# A minibinder against a Chitinibacteraceae zf-TFIIB domain-containing protein

The starting design was a helical minibinder of 71 residues, modelled against a zf-TFIIB domain-containing protein from Chitinibacteraceae.

Target sequence: MNSPTNQQPLQPLEIATGLTALVSSDGGFWLDLEVYQRWVRAAADVLAASAEGPLLATAPQLVFVAETSPRALCCPQCGALMQKYRLASHHPARVDRCVPCNGVWMDAAEWAALQQDGCTYRLLQIIGDAGQREIREAEARQRQQASYIERFGADDYARLQQTRDWLAAHPHRTELLAFLQKPAD

Starting binder sequence: SLSFIDLIIEELERDPGASRELIEQVKAARDAGEEEAEIDAAMQAIKELMGAGLRELAFNVAYRLAQHLNQ

Structure prediction before any mutation:
């Protein structure tokens, strides 16, 4: 099995405590998701028994320090073109998944970001349907915000946000909105 | 062939976020030599790490303990 990025043989290496992946000489790796899922499950009952409060952290705020490339990659096992999944709404970093082979290709920067934010055990949640919807929705909100700031300026946008927050909590919101739409006298 | 508690101490020592006090508590349990005390110290370490927001380290400690308990 050869790396899709440099065509060199992959080697088994431990990428986290008790988790072995097939690692490329350039630091990217192929991770079998069944192996990964067993790894997450192995610790889950002990975490539940030991922890007070939520077992799973809130949505990750991943910090990426390196640029990532959105190049198309073929599965190192079957050769089919892999599907890309986002890791965060604020960064274009993507994981490549081969659904038939049930595995993912990640680069070292992507894995390091998950490690730094303490969410390597949440990978399947992030690349799942709900996680991907959440990422797309957060990105759409961020683009809308950026568009408003570009169009109206930061000061006017801040006034709009304050007004929206005030109206959202107001018991007469619908009537106030109707008033605001009427022409000034 | 390191014991599960030796592996846990290595996990804690690799992470700069782990407090020195926590590491010494786990080492004291290891030095006492009783398996039940070692398990209790590991469980307490996981709780303290989760409370400190050190979720990745807590997971790694939990993984080592789980391997031991499933033998």
């Amino acid at each position: 099995m050869n790396s899709p990025t440099n065509q060199q043989p992959l080697q088994p290496l431990e990428i986290a405590t008790g988790l072995t992946a097939l690692v490329s000489s350039d630091g990217g790796f192929w991770l079998d998701l069944e192996v990964y899922q067993r790894w997450v499950r192995a610790a889950a009952d002990v975490l539940a028994a030991s922890a007070e409060g939520p077992l799973l952290a809130t949505a990750p705020q991943l910090v990426f320090v390196a640029e990532t490339s959105p190049r198309a990659l073929c599965c190192p096992q079957c050769g089919a073109l892999m599907q890309k999944y986002r890791l965060a709404s604020h960064h274009p970093a993507r994981v490549d998944r081969c659904v038939p082979c049930n595995g993912v290709w990640m680069d070292a920067a992507e894995w390091a970001a998950l490690q730094q934010d303490g969410c390597t055990y949440r990978l399947l949640q992030i690349i799942g349907d709900a996680g991907q919807r959440e990422i797309r929705e957060a990105e759409a909100r961020q683009r809308q915000q950026a568009s408003y700031i570009e169009r109206f300026g930061a000061d006017d946008y801040a006034r709009l946000q304050q007004t929206r927050d005030w109206l959202a909590a107001h018991p007469h919101r619908t009537e106030l909105l109707a008033f605001l739409q009427k022409p000034a006298d | 062939s390191l014991s599960f508690i030796d592996l846990i101490i290595e996990e804690l020592e690799r992470d700069p976020g782990a407090s020195r006090e926590l590491i010494e508590q786990v080492k004291a349990a290891r030095d006492a030599g009783e398996e039940e005390a070692e398990i209790d110290a590991a469980m307490q370490a996981i709780k303290e790490l989760m409370g400190a927001g050190l979720r990745e380290l807590a997971f790694n400690v939990a993984y080592r303990l789980a391997q031991h308990l499933n033998q």

The binder sat mainly on its fourth helix. From there, F59, A62, Y63 and L65 met the target helix carrying W39 to L47, while R55 and E56 hydrogen-bonded to the target's D117 and T120. The binder's third helix lay against target A49, S50 and E52, and E11 on its first helix hydrogen-bonded to target T17.

All structures and binding effects described here were computed, not measured. Each design was made from, and compared with, the best so far, called the incumbent.

## 1. M43I and A66G

Binder M43, on helix 3, packed against target A49 and S50; A66, on helix 4, grazed target A42, A43 and V46. Relative to the start, predicted binding improved, and this design became the incumbent. I43 kept S50, and G66 grazed A42 and V46. Binder A62 gained target A43, while binder K47 traded its salt bridge with E52 for packing on S50. Smaller side chains may have let the helices settle closer, though neither swap was tested alone.

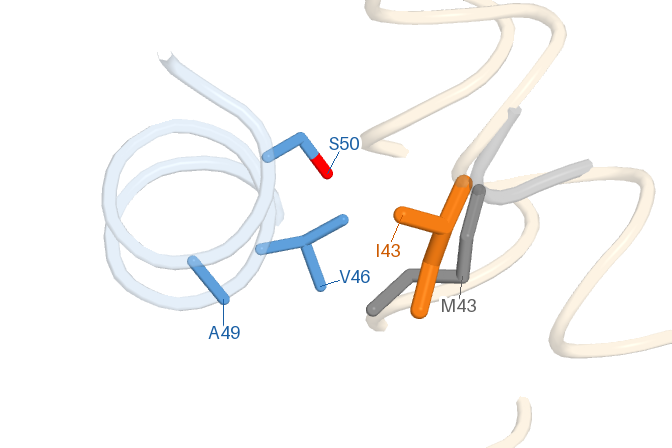
M43I beside target V46, A49 and S50, with the old side chain gray, the new one orange and the target's residues blue. In every panel, a dashed line is a polar contact in that particular model; some don't hold up in repeat predictions, and the text doesn't count them.

## 2. E11L and A62Q

Binder E11 hydrogen-bonded to target T17, and A62 packed against target A43, V46 and L47. The variant's predicted grip was far looser than before. It could not be placed confidently on the target. Leucine cannot make glutamate's hydrogen bond, and glutamine may have been too large and polar for alanine's hydrophobic niche.

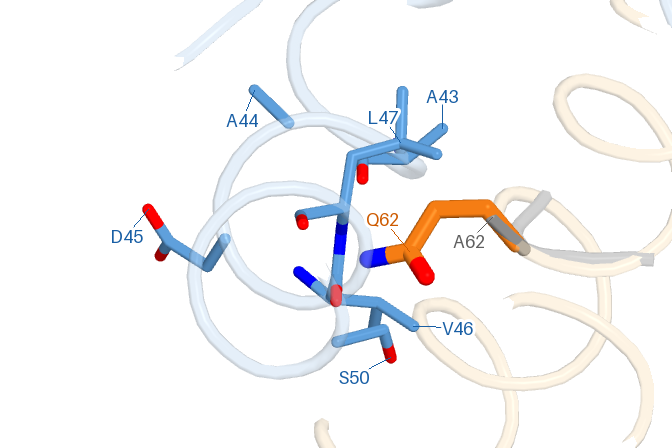
A62Q laid onto the incumbent's pose, near target A43, V46, L47 and S50.

## 3. E56H and L65A

Binder E56 packed on target Q115, G118 and T120, hydrogen-bonding to T120 and the backbone of C119 and T120; L65 touched target V46. Introducing these swaps greatly decreased predicted affinity. H56 merely brushed Q115 and G118, while A65 still reached V46. Binder Y63 gained a backbone hydrogen bond to G18, but F59 lost V40. The missing bonds at 56 seemed the likelier cause.

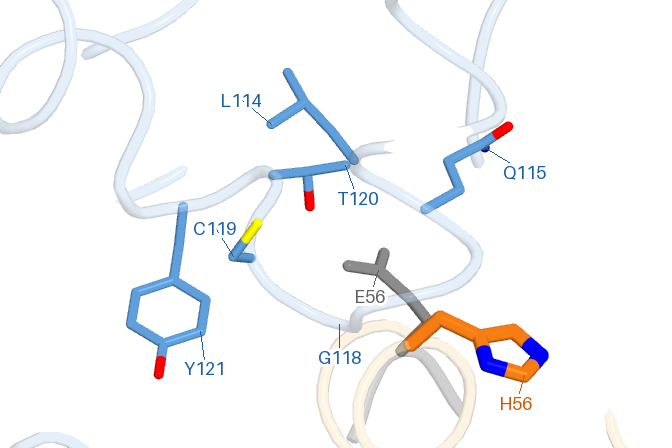
E56H beside the target stretch that includes Q115, G118, C119 and T120.

## 4. Y63Q

Binder Y63 lay against target T17, G18, W39 and A42. Y63Q was predicted to be a major setback. No reliable binding pose emerged. Glutamine probably could not replace the broad aromatic face spanning the target's loop and helix.

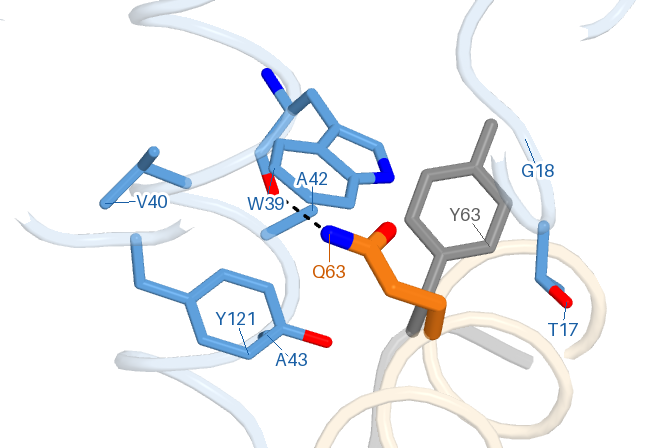
Y63Q among target T17, G18, W39 and A42.

## 5. R55Q and Y63S

Binder R55 hydrogen-bonded to the backbone of target D117, and Y63 bridged the target's T17 loop and W39 helix. Swapped into the incumbent, the pair severely impaired modelled binding. Q55 instead touched target L56, and S63 retained only W39, with a hydrogen bond. Binder R64 gained a salt bridge to target E14, but E11 lost its packing on T17 and E56 its bond to C119. Losing the ring probably contributed, as in design 4.

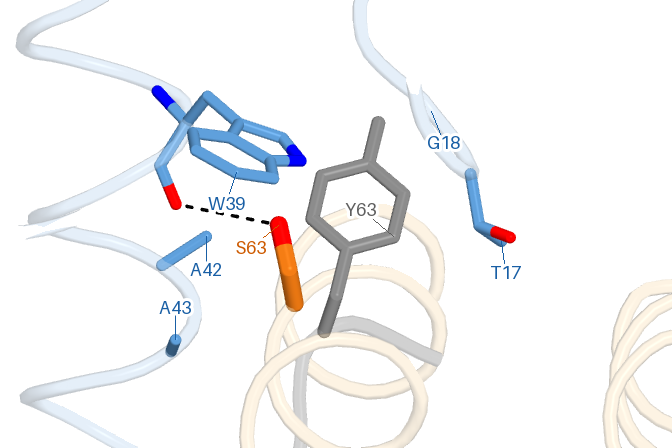
Y63S near target T17, G18, W39, A42 and A43.

## 6. N60D and Q67M

On binder helix 4, N60 packed against target T17 and Q67 grazed target A42. Against the incumbent, computed binding deteriorated sharply. D60 hardly reached T17, and M67 remained marginal. A charge at the interface without a partner may have been costly, but these small contact changes did not explain so large a drop.

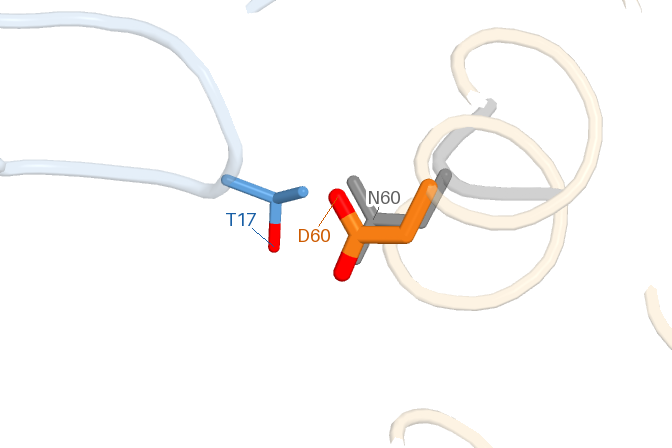
N60D next to target T17.

## 7. N60A and Y63W

Binder N60 touched target T17, and Y63 covered target T17, G18, W39 and A42. This variant's modelled grip was tighter than before, making it the incumbent. A60 kept T17, while W63 packed on T17, G18 and W39. Alanine favors helices and tryptophan offers a wider ring, so either or both could have helped.

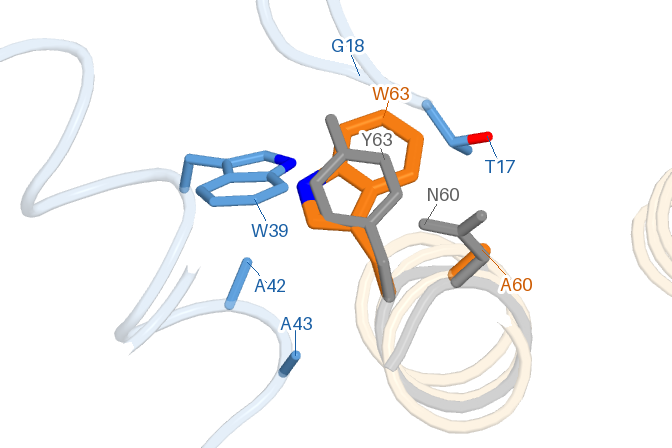
Y63W and N60A with target T17, G18, W39, A42 and A43.

## 8. F59E

Binder F59 nestled among target W39, V40, A43, L47 and Y121. Introducing F59E drastically lowered predicted affinity. The complex had no dependable pose. The swap removed a ring from a hydrophobic pocket and offered a charge instead, probably losing packing while making burial costly.

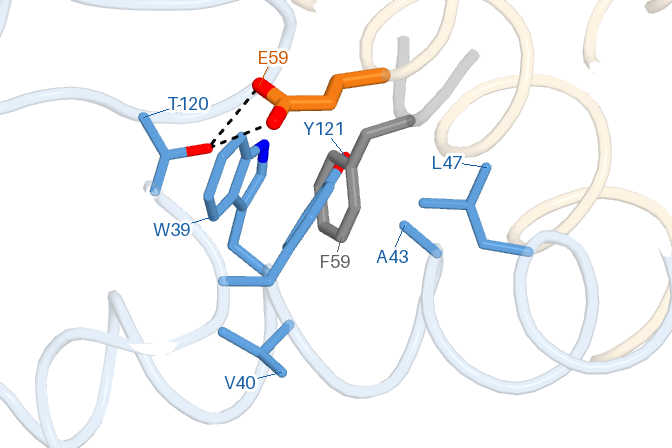
F59E among target W39, V40, A43, L47, T120 and Y121.

## 9. E56G and A62K

Binder E56 hydrogen-bonded to target C119 and T120, and A62 sat against target A43, V46 and L47. Computationally, the pair was a serious setback. The binder's position became uncertain. Glycine has no side chain to reach the loop and tends to destabilize helices, while lysine probably crowded the target helix.

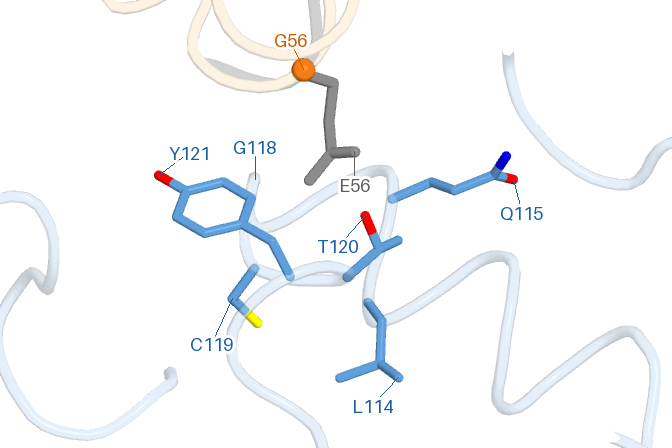
E56G laid onto the incumbent's pose, beside target Q115, G118, C119 and T120.

## 10. A60S

Binder A60 rested on target T17. Swapped into the incumbent, A60S impaired predicted binding. S60 still packed on T17, so the contacts gave no explanation. Serine's polarity or lower helix propensity may have made it the poorer fit.

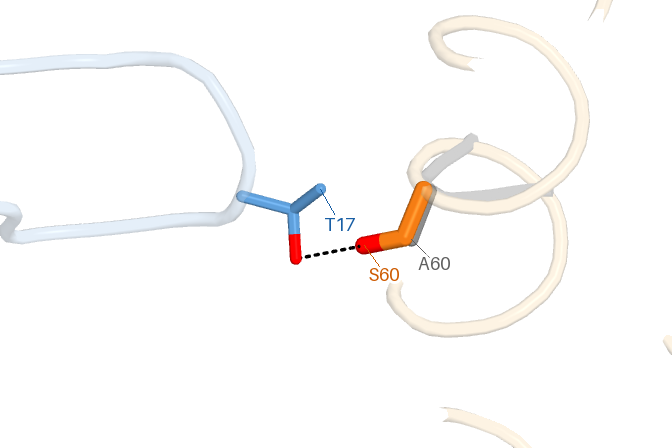
A60S next to target T17.

## 11. I43T and R55E

Binder I43 touched target S50; R55 packed on target G118 and Y121 and hydrogen-bonded to the D117 and G118 backbone. Relative to the incumbent, predicted binding fell steeply. T43 made no lasting contact, and E55 only skimmed D117 and G118. Arginine can donate hydrogen bonds to backbone carbonyls, whereas glutamate cannot and may also have been repelled by D117.

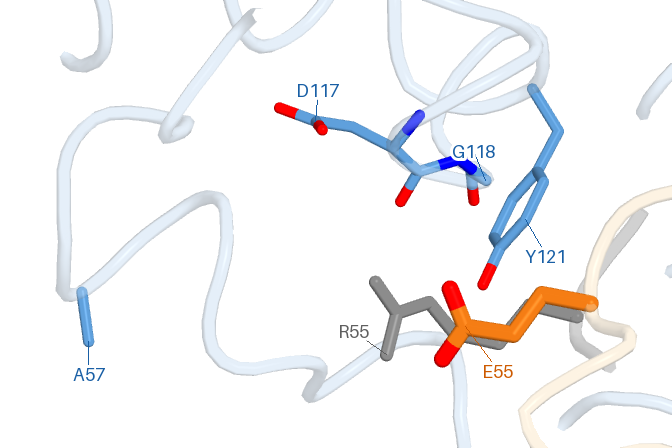
R55E near target A57, D117, G118 and Y121.

## 12. R55N and A62E

Binder R55 bonded to the backbone of target D117 and G118, and A62 faced target A43, V46 and L47. The variant's expected grip was much looser than before. No convincing arrangement of the complex was found. Asparagine lacks arginine's reach, and glutamate brought bulk and charge to a close hydrophobic contact; either might have sufficed.

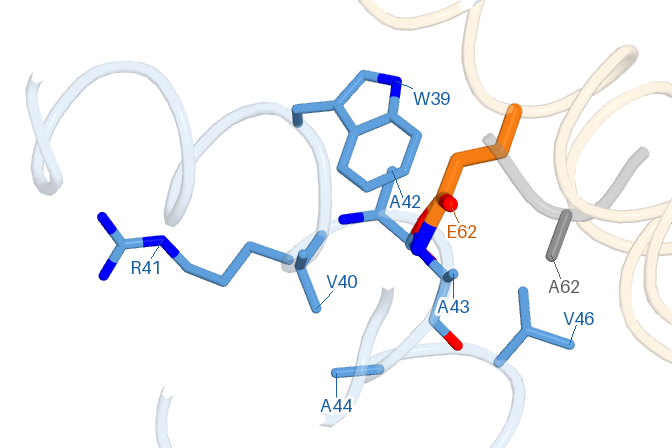
A62E against the target helix, including W39, A42, A43 and V46.

## 13. I43K and A60P

Binder I43 packed on target S50, and A60 on target T17. Introducing these swaps markedly decreased computed affinity. K43 scarcely met S50, while P60 kept T17. Proline lacks the backbone NH that a helix needs and may have distorted helix 4, though its effect was not separated from lysine's.

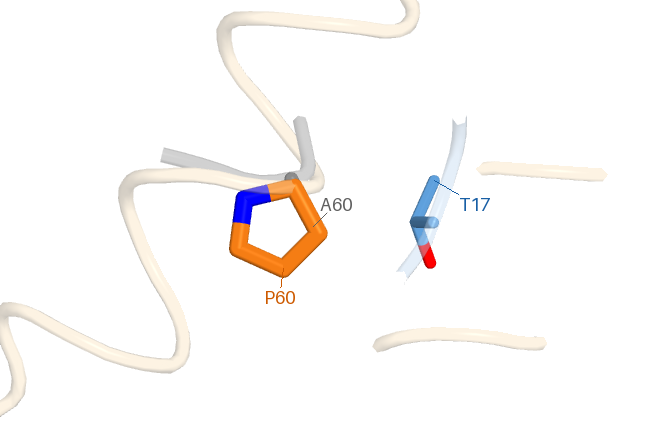
A60P next to target T17.

## 14. I43F and E56K

Binder I43 touched target S50, and E56 held the target's C119–T120 loop. The combination was predicted to be a large setback. F43 shifted to V46 and A49, while K56 kept only Q115. Binder W63 gained A42, but F59 lost V40 and A62 lost A43. Lysine cannot accept glutamate's hydrogen bonds, and the bulkier F43 may have displaced the binder.

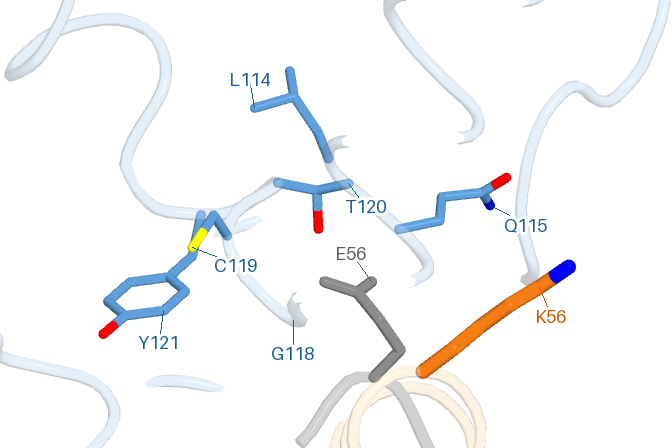
E56K beside target Q115, G118, C119 and T120.

## 15. F59Y and L65V

Binder F59 filled the pocket of target W39, V40, A43, L47 and Y121, and L65 touched target V46. Swapped in together, they left predicted binding about the same, and the incumbent stayed. Y59 kept L47 and Y121 and hydrogen-bonded to the G118 backbone, but lost W39, V40 and A43. V65 kept V46, while binder A62 lost target A43. Tyrosine apparently traded hydrophobic packing for a polar contact.

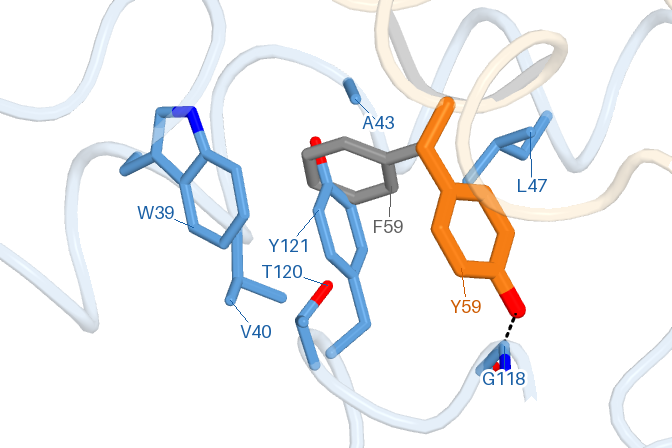
F59Y among target W39, V40, A43, L47, G118 and Y121.

## 16. L65V

Binder L65 packed on target V46. With this swap alone, predicted binding improved, and the design became the incumbent. V65 touched the same residue, so the contacts did not show why; the shorter side chain may have fitted more snugly. The result suggested that F59Y had cancelled this gain in design 15.

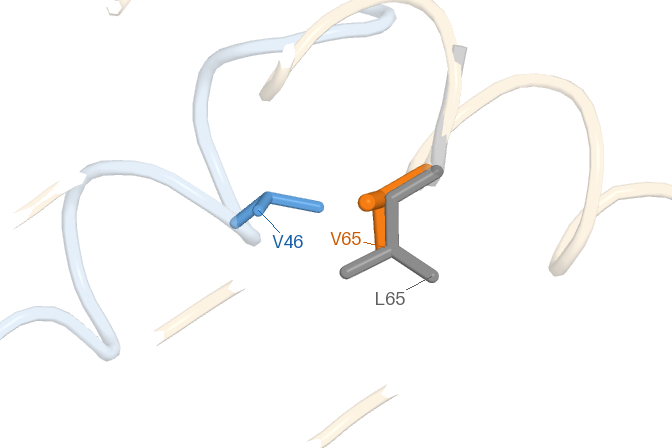
L65V next to target V46.

## 17. K47R and A58R

Binder K47 packed on target S50, while A58, on helix 4, had no consistent target contact. The variant's computed grip was far looser than before. Its placement on the target was unreliable. K47R preserved the charge, so crowding by a long arginine beside F59 seemed more plausible, although neither swap was isolated.

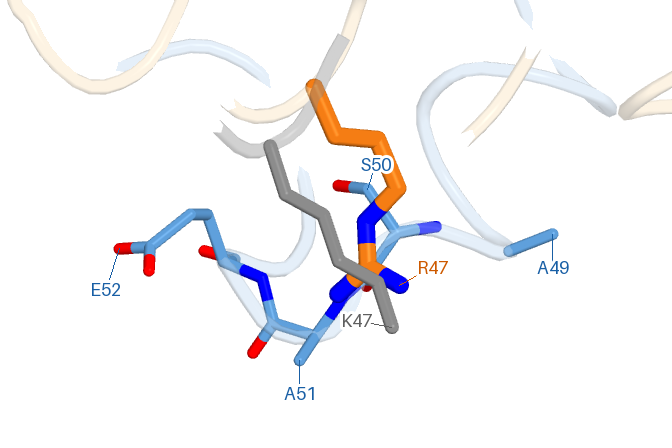
K47R laid onto the incumbent's pose, near target A49, S50, A51 and E52.

## 18. E56D and W63R

Binder E56 contacted target Q115 and G118 and bonded to C119 and T120; W63 covered target T17, G18 and W39. Introducing the pair greatly reduced predicted affinity. The shorter D56 kept G118 and the T120 bonds but lost Q115 and C119. R63 bonded to the T17 backbone and packed on W39, A42 and A43, while binder A60 lost T17. Shorter reach and the missing ring probably both mattered.

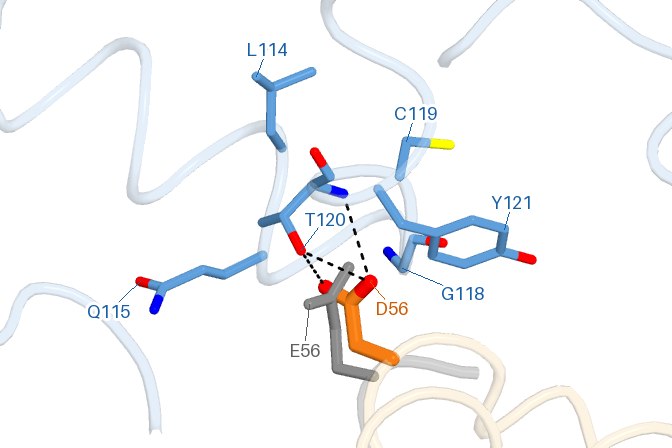
E56D beside target Q115, G118, C119 and T120.

## What the target wants from a binder

The best design was design 16, carrying M43I, N60A, Y63W, L65V and A66G. It had a confidently modelled interface and was predicted to bind far better than the start.

Final binder sequence: SLSFIDLIIEELERDPGASRELIEQVKAARDAGEEEAEIDAAIQAIKELMGAGLRELAFAVAWRVGQHLNQ

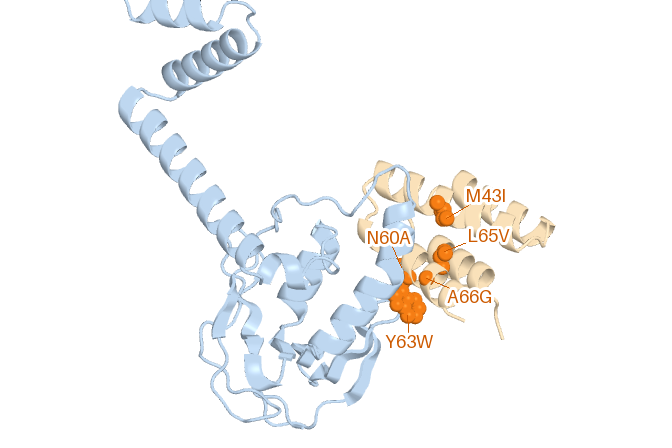
The final complex, with the target pale blue, the binder pale orange and side chains that differ from the start as orange spheres.

The predictions favored two aromatic anchors on binder helix 4: phenylalanine at 59, in the target's W39, V40, A43, L47 and Y121 pocket, and tryptophan or tyrosine at 63, across target T17, G18 and W39. Around them, they favored compact nonpolar residues: alanine at 60 against target T17, alanine at 62 against the target helix, and valine at 65 against target V46. Binder I43 and G66 were supported only as a pair.

At the target's D117–T120 stretch, the predictions favored long polar side chains that reach the backbone, namely binder R55 and E56. Every design replacing either, or enlarging A62, fared far worse, though each also carried another swap. The changes to avoid, by these predictions, were a charge at 59, loss of the ring at 63, polar residues or proline at 60, and bulky polar side chains at 62.